The binder covers an exposed β-strand edge on a DUF695 domain-containing protein from Thiothrix, together with the neighbouring face of the sheet, the end of the last helix and the tail that follows it.

Target sequence: MSDNTSNPAEPVWTVVQQATADDGLHLLRVLDVGANFPFRNYPERFSLLWEFTELDAEGLPSAAELTRMKDFENALCAVMQADHAALLVMVFTEPAHREFIWLARNKSAFSNRLNTAESLGAKLPITLDHETDTQGEFYLSYATKVLERLKQKP

Starting sequence of the 67-residue minibinder: ERFRRFIIIILKSSERLSPDDLELLLRRLRRRLSPRGNVTLIITPVPRDRDDDGNIVYVYEIRIEFD

In silico complex, binder last:
């Protein structure tokens, strides 16, 4: 009688579409990691930058490219979550690229799992960057702004 | 202090919406609003509910902010 449907700690993703007068795509989605998230256990911040290569007539990524990004994200999340090697915490979508922000336990755990996920598909238009951030400062600078907007009243 | 206007819409769904679904929903909402100027759209899941038969109902808060 194992019950896998009673997991109350479901991830909470907040999505923000930026207020601009232009028609450009400006989206941020932020995972609410909770007030007690142990950033010190995930000190290695990785940025995966996916440069769009197939744009439609409106300047947006094609449906095919969106599907490839979704498949990549899902595959990578599955590999990282299996043993808590890393957590995807933010995704920026801009007119020319999408940037995935990961917090990882260590560099080799992230790199090895990324290589595994990449070997499952065609060559991907990604660039990897890394910086140690033991206090989660990059994530918190964005997440705090988003959460504070949700608390504002007229 | 600046006065801020916003609208809250509660969306209920029988299915959990993925982050990709939420992004698409916001883009479609912005097109329907056809705003001139700066409009910020925010969607976040809130505590889920149950219908009369006990089925889970997923609830989302949509915040539309006008400058």
């Amino acid at each position: 009688m194992s019950d896998n449907t009673s997991n109350p700690a479901e991830p909470v993703w907040t999505v923000v579409q930026q207020a601009t007068a232009d028609d450009g795509l400006h989206l941020l989605r932020v995972l609410d990691v909770g007030a007690n998230f142990p950033f010190r256990n995930y000190p290695e911040r990785f940025s995966l930058l996916w440069e769009f290569t197939e744009l439609d007539a409106e300047g947006l990524p094609s449906a095919a490219e969106l599907t490839r990004m979704k498949d990549f994200e899902n595959a990578l999340c599955a590999v990282m979550q299996a043993d808590h090697a890393a957590l995807l915490v933010m995704v920026f979508t801009e007119p020319a690229h999408r940037e995935f922000i990961w917090l990882a336990r260590n560099k080799s755990a992230f790199s090895n799992r990324l290589n595994t996920a990449e070997s499952l598909g065609a060559k991907l238009p990604i660039t990897l960057d890394h910086e140690t951030d033991t206090q989660g400062e990059f994530y918190l600078s964005y997440a705090t702004k988003v959460l504070e907007r949700l608390k504002q009243k007229p | 202090e600046r006065f801020r206007r916003f609208i809250i819409i509660i969306l209920k769904s029988s299915e959990r919406l993925s982050p990709d679904d939420l992004e698409l929903l916001l883009r479609r909402l912005r097109r329907r609003l056809s705003p001139r100027g700066n409009v910020t759209l925010i969607i976040t899941p809130v505590p889920r509910d149950r219908d009369d038969d006990g089925n889970i109902v997923y609830v989302y808060e949509i915040r539309i902010e006008f400058d």

At the outset, the binder's second strand pairs with that edge, L41 and I43 making backbone hydrogen bonds to target Q17 and V15. Its helix rests L22 and L26 against target V15, while its third strand reaches target R149. Every structure described here, like every gain, loss or absence of change, is a computational estimate rather than a measurement. Each round modifies the baseline, the best design so far, and its edits are carried forward only if they improve on it.

In round 1, under the L22Y+R31N+V39Y variant, interaction with the target is predicted to be strongly disfavoured. In the helix, Y22 still touches target V15, but N31 gives up the arginine's salt bridge to target E58. On the second strand, Y39 gains packing and a backbone hydrogen bond with target A19, while I43 stops packing against target V15. Either the lost charge or the added bulk could be responsible.

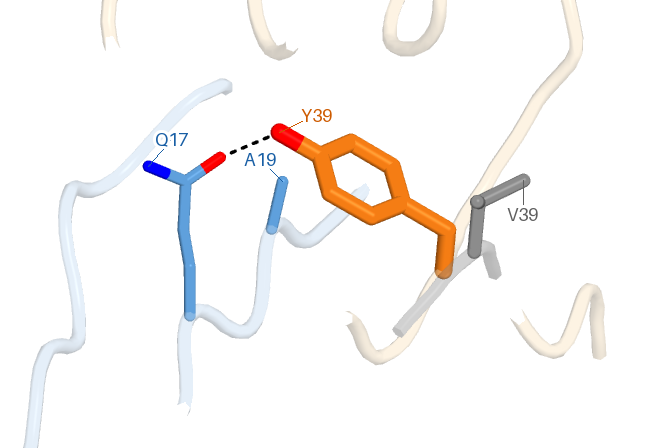
V39Y beside target Q17 and A19, with the old side chain in gray, the new one in orange and target residues in blue. Dashes in these pictures mark polar contacts in a single prediction; the text follows the consensus of the predictions, so the two can differ.

Under R30H+R48I+E61K, in round 2, the modelled interface becomes stronger. H30 lies against target A19, replacing the arginine's contacts with target Q17 and T20. On the third strand, K61 donates a hydrogen bond to the backbone of target L150, which a charged glutamate side chain cannot do. Position 48 has no lasting contact before or after, and binder D20 acquires a salt bridge to target K70. No single edit can be credited, and all three enter the baseline.

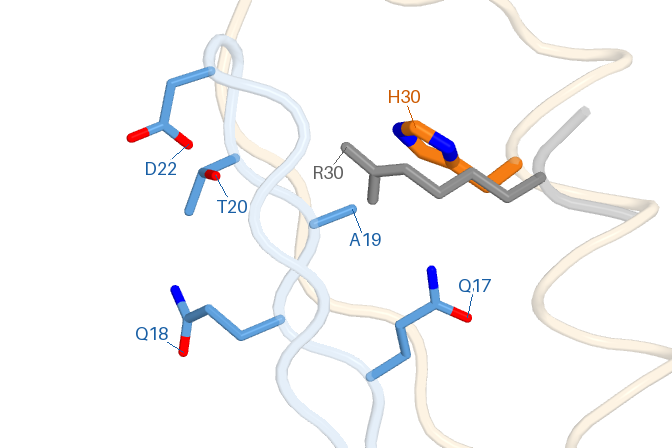
R30H with target Q17, Q18, A19, T20 and D22.

Introduced in round 3, R16N+H30F+E65Q is a large setback for predicted binding. The variant cannot be placed reliably on the target, so its contacts are unknown. In the baseline, loop residue R16 pairs with target E10, third-strand E65 pairs with target R149, and H30 touches target A19. Neutralising both salt bridges is a plausible cause, although the phenylalanine may contribute.

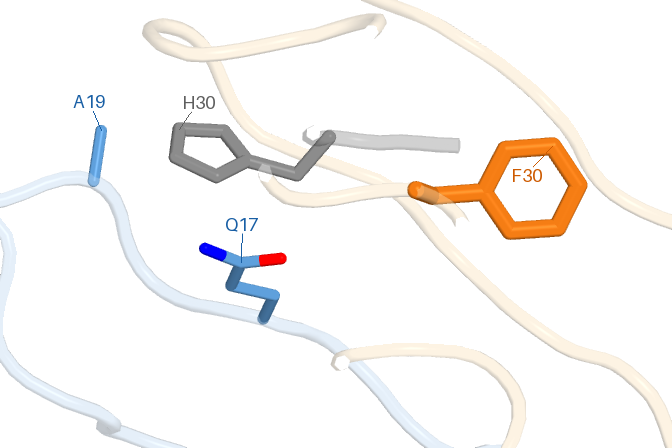
H30F beside target Q17 and A19.

What T44K does in round 4 is lower the predicted affinity sharply. On the second strand, T44 hydrogen-bonds to target T14 and fits against both that residue and target L150. Lysine keeps the packing and extends to target V12, but the hydrogen bond disappears. The site seems to suit a short side chain with a hydroxyl close to the backbone.

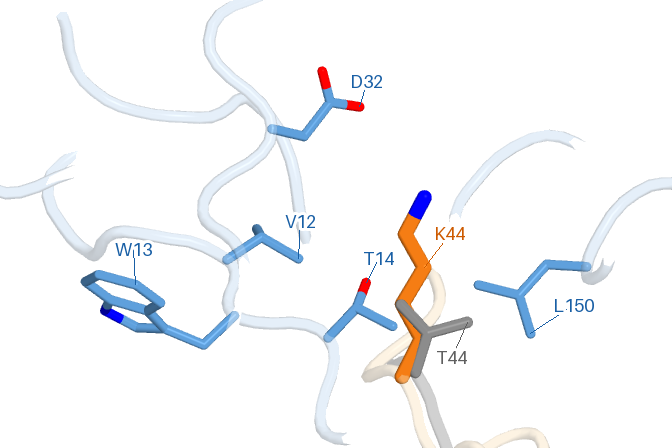
T44K among target V12, W13, T14 and L150.

With T40N+R63D+E65Q, in round 5, the computed association deteriorates severely, and no dependable arrangement of the complex emerges. Binder T40 only grazes the target in the baseline, whereas R63 and E65 both lie against target R149, with R63 also hydrogen-bonding to target Q152. Reversing one charge and removing the other probably undoes this hold on the end of the target's helix.

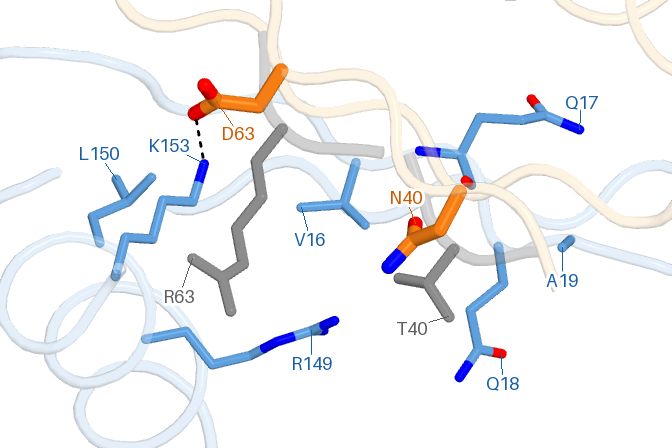
T40N+R63D with target V16, Q17, Q18, R149 and K153.

Under the F3Y variant of round 6, interaction with the target is expected to be essentially unaffected. Neither ring at this loop position makes a persistent contact, so the added hydroxyl has no evident partner. Contacts appear elsewhere, from binder F6 to target K153 and from binder R63 to the backbone of target Q152, but the baseline is retained.

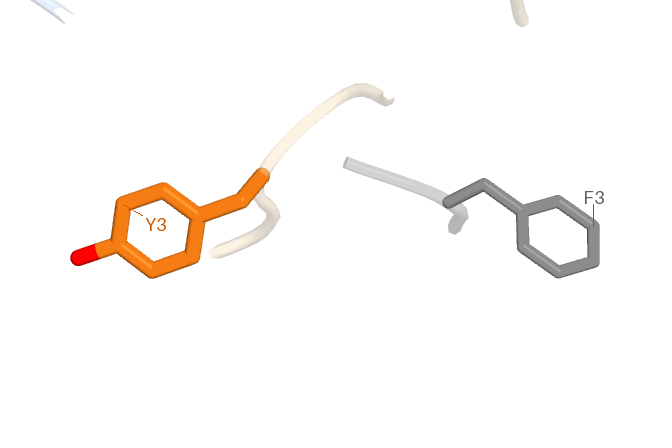
F3Y, with the old binder laid onto the new pose and no target residue near enough to draw.

In round 7, under L26E, the predicted interface becomes much weaker. The leucine projects from the helix onto target V15, V16 and Q17, and with glutamate in its place the binder's position is uncertain. A likely reason is the cost of pressing a carboxylate, partly stripped of water, against a largely nonpolar patch.

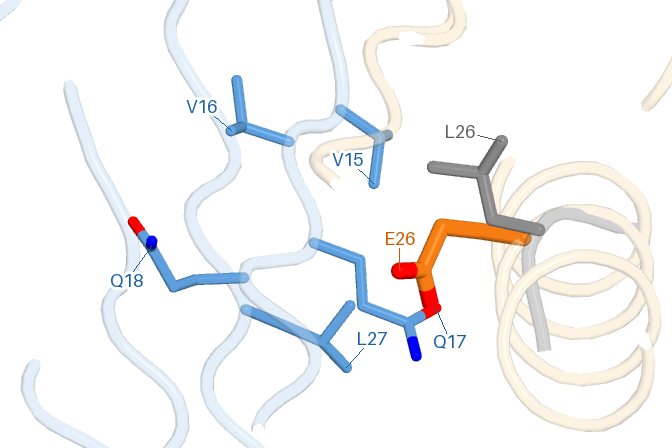
L26E laid onto the earlier design's pose, near target V15, V16, Q17 and L27.

Introduced in round 8, D20N+T40A+L41S is a major setback for modelled binding and leaves no trustworthy complex to inspect. D20N removes the charge that pairs with target K70, and L41S removes the nonpolar bulk covering target Q17. Serine can still make backbone hydrogen bonds, but trimming both positions 40 and 41 may leave the pairing strand poorly supported.

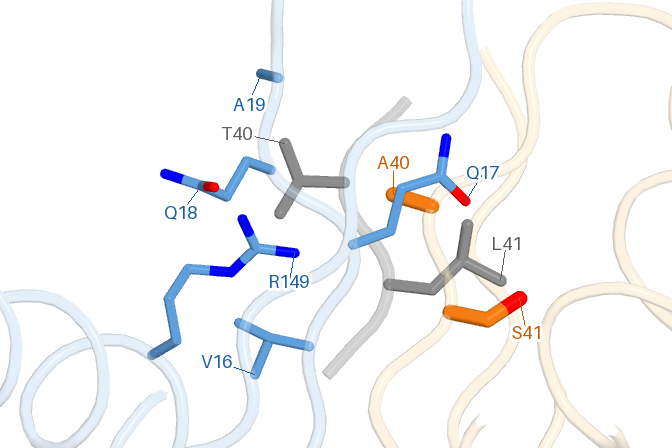
T40A+L41S with target V16, Q17, Q18, A19 and R149.

The effect of E23V in round 9 is a steep fall in predicted affinity. The binder no longer settles into a credible position. This helix glutamate touches target L27 in the baseline and, in the starting design, also forms salt bridges with target R29 and R98. Valine is short, uncharged and less comfortable in a helix, any of which could matter here.

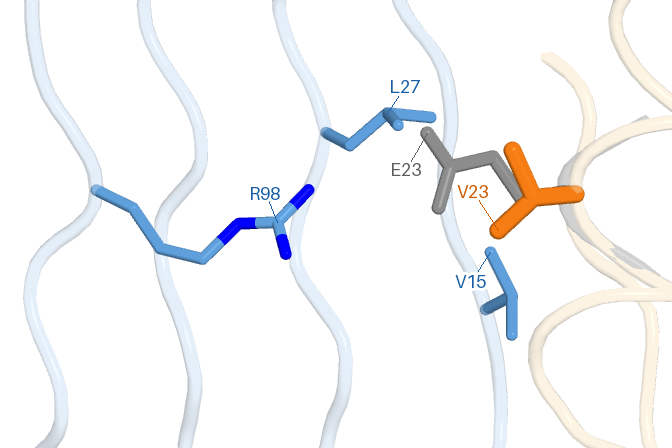
E23V near target V15, L27 and R98.

With L22I+N38H+I42Y, in round 10, the modelled association deteriorates markedly. I22 stays on target V15, loop residue 38 shifts from target T20 to A19, and Y42 adds target V146 to the isoleucine's contacts with V16, R149 and L150. Meanwhile the binder's helix loses contacts with target W13 and K70 and a hydrogen bond to target Q17. The new shapes may fit locally at the expense of how the helix sits.

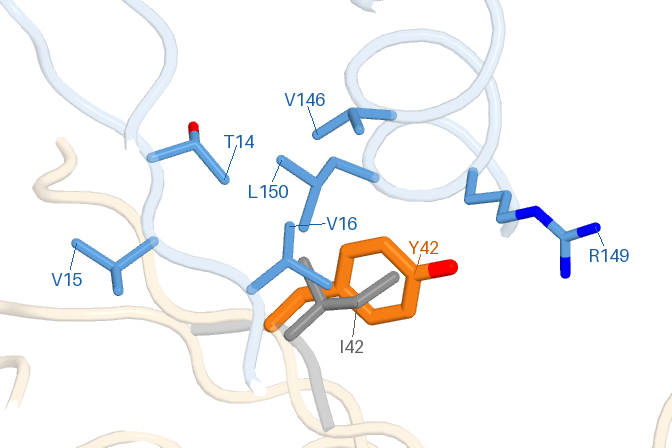
I42Y among target V16, V146, R149 and L150.

In round 11, under R36Q+V39L+I42L, interaction is predicted to be heavily disfavoured. Loop residue 36 loses a marginal contact with target A21, and L42 keeps the isoleucine's partners. L39, however, lacks the backbone hydrogen bond that the baseline's V39 makes to target A19. Both leucines replace β-branched residues, which favour strands, so looser strand pairing is one possible explanation.

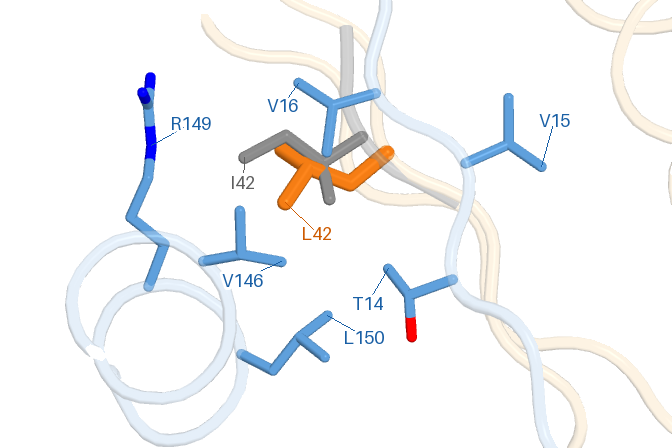
I42L among target V16, V146, R149 and L150.

Under L26E+R27F+H30G, in round 12, the computed interface becomes weaker. This time E26 lies on the target's edge strand and hydrogen-bonds to its backbone at V16 and Q17. F27 rests on target L25 and L60, giving up position 27's hydrogen bond to target Q17, while G30 only brushes target Q17 and A19. The loss is milder than with L26E alone, suggesting that the accompanying helix edits partly accommodate the glutamate.

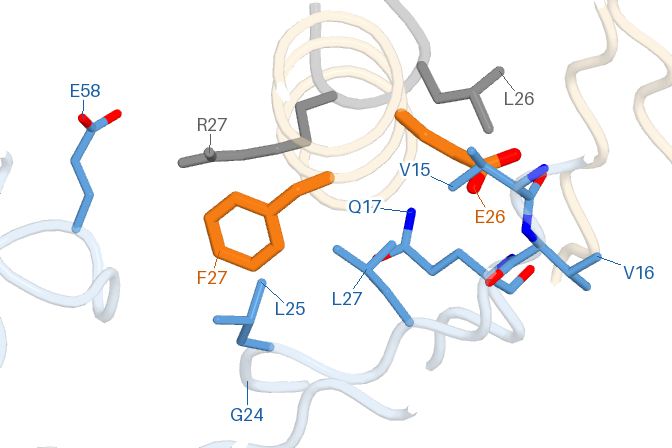
L26E+R27F with target V15, V16, Q17, L25 and L27.

Introduced in round 13, L26D+N38H+I42A is a severe setback for predicted binding, with the geometry of the complex left unresolved. Aspartate brings a charge to the patch around target V15, and alanine removes most of the side chain that meets target V16, R149 and L150. Nonpolar packing probably suffers in both helix and strand, though the edits cannot be separated.

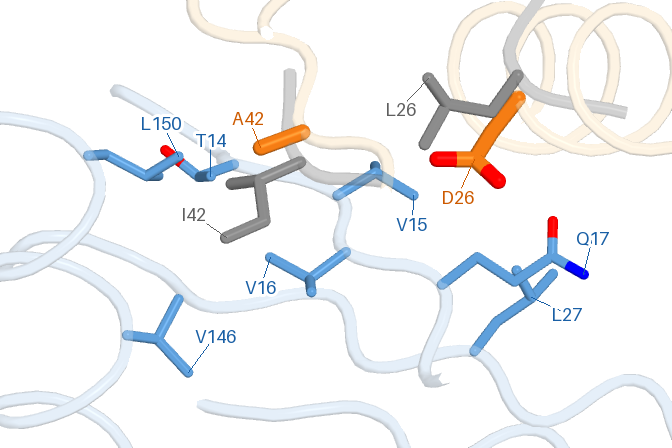
L26D+I42A with target V15, V16, Q17, V146 and L150.

What E65V does in round 14 is greatly reduce the expected affinity. The glutamate's salt bridge and packing with target R149 give way to a glancing contact. Along the same binder strand, K61 and R63 lose their hydrogen bonds to target L150 and Q152. This single edit suggests that the charge pair helps hold the whole third strand against the target.

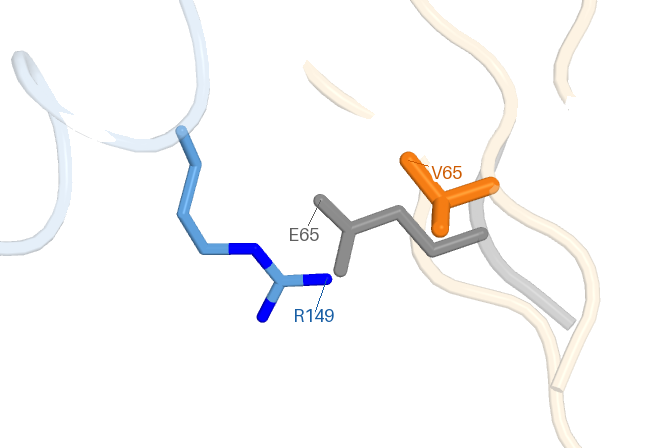
E65V opposite target R149.

With L41Y, in round 15, the predicted association improves. Tyrosine preserves both the backbone hydrogen bond and the packing with target Q17, and binder F6 gains a contact with target K153. A flat ring may cover the glutamine better than leucine does, although the largely unchanged contacts do not establish why it helps. L41Y joins the baseline.

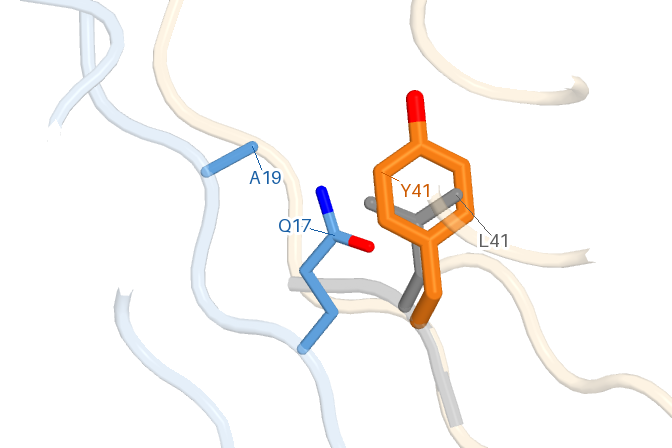
L41Y beside target Q17 and A19.

Under the P19E+E23D+R27Q variant of round 16, interaction is expected to be strongly disfavoured, and no convincing placement is found. In the baseline helix, P19 touches target W13 and R29, E23 forms salt bridges with target R29 and R98, and the R27 backbone bonds to target Q17. Aspartate keeps the charge but may fall short of the arginines, and losing the proline's packing could be just as costly.

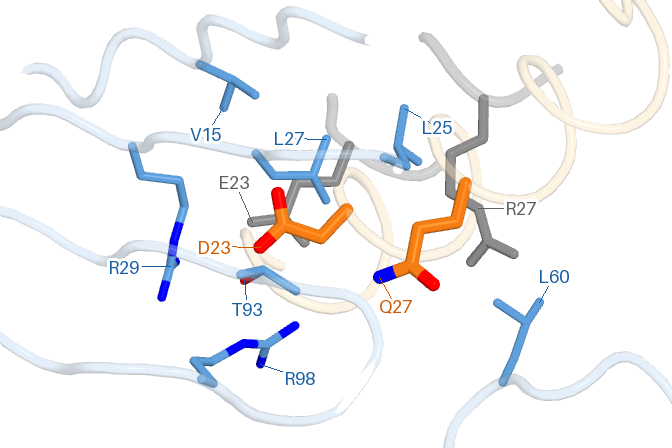
E23D+R27Q with target L25, L27, R29, L60 and R98.

In round 17, under T44K, now in the presence of Y41, the modelled interface becomes far weaker. Lysine again touches target T14 and L150 without reproducing the threonine's hydrogen bond, and binder K61 loses its bond to target L150. A salt bridge from binder R31 to target E58 does not compensate. The preference for threonine thus holds on two baselines.

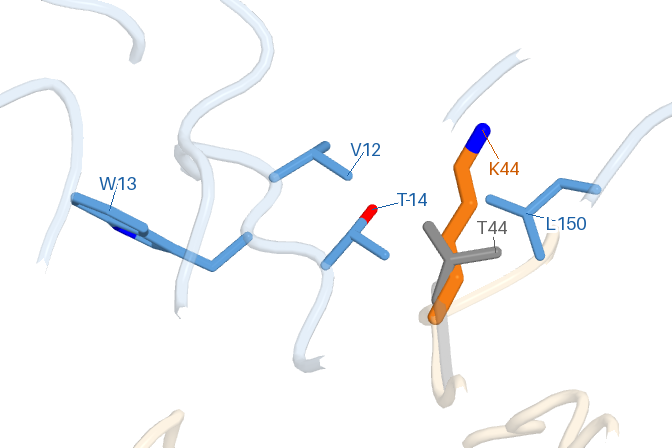
T44K with target V12, W13, T14 and L150.

Introduced in round 18, F3Y+F6V+L22M is an improvement for predicted binding. On the first strand, V6 keeps the contact with target P154 but not K153. M22 remains on target V15, where its flexible chain may fit more easily, and binder T40 now touches and hydrogen-bonds to target R149. Y3 still has no stable partner and is neutral alone in round 6, so the other two edits are likelier contributors. All three are carried forward.

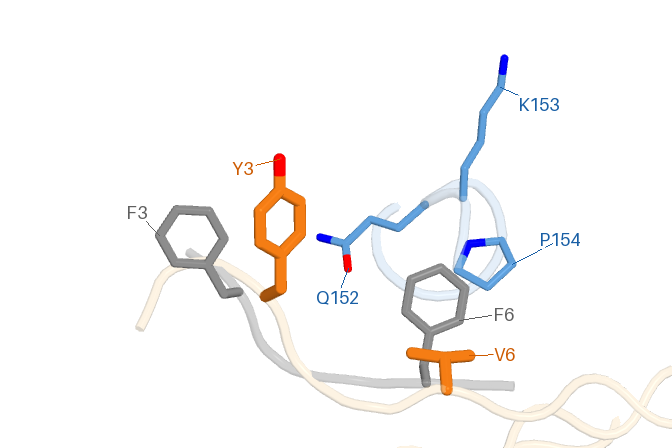
F3Y+F6V with target Q152, K153 and P154.

The effect of E23L+V39I+Y58R in round 19 is a large drop in computed affinity. L23 loses the salt bridges to target R29 and R98 as well as the packing against target V15 and L27. I39 preserves the backbone bond to target A19, and third-strand R58 gains a salt bridge to target E10. The missing glutamate is the likeliest cause, in agreement with E23V.

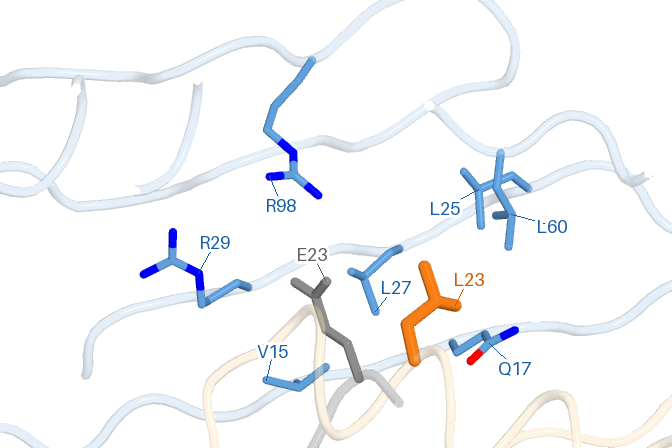
E23L among target V15, L27, R29 and R98.

The best design overall is that of round 18, which carries F3Y+F6V+L22M+R30H+L41Y+R48I+E61K. It is predicted to bind far better than the starting design, and its interface is modelled with confidence.

Final sequence: ERYRRVIIIILKSSERLSPDDMELLLRRLHRRLSPRGNVTYIITPVPIDRDDDGNIVYVYKIRIEFD

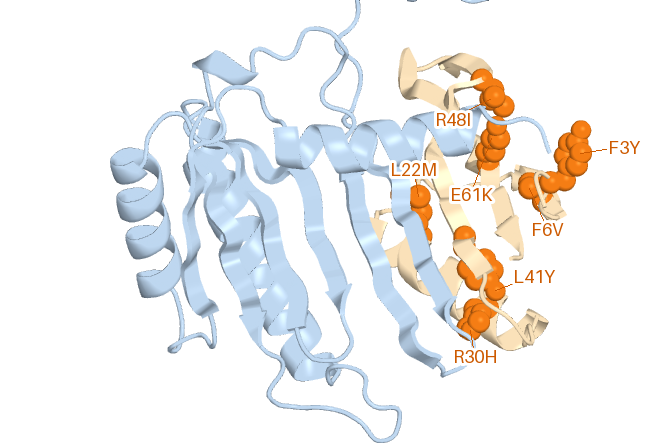
The whole final complex, with the target in pale blue, the binder in pale orange and side chains that differ from the start as orange spheres.

For this target, the predictions favour a binder that extends the sheet, pairing positions 39, 41 and 43 with the backbone of target A19, Q17 and V15. Along that strand they prefer tyrosine at 41 over target Q17 and threonine at 44 for its hydrogen bond to target T14, with isoleucine retained at 42. The helix does best with nonpolar side chains on target V15, namely leucine at 26 and methionine or leucine at 22. Around this centre, binder charges complement the target's: E23 faces target R29 and R98, and E65 faces target R149. Less directly tested support comes from binder R16 and D20, opposite target E10 and K70, and from binder K61 and R63, which bond to the backbone near the target's C-terminus. The changes to avoid are an acid at 26, lysine at 44 and uncharged replacements for either key glutamate. Across these models, a new contact seldom makes up for disturbing the strand pairing or its flanking salt bridges.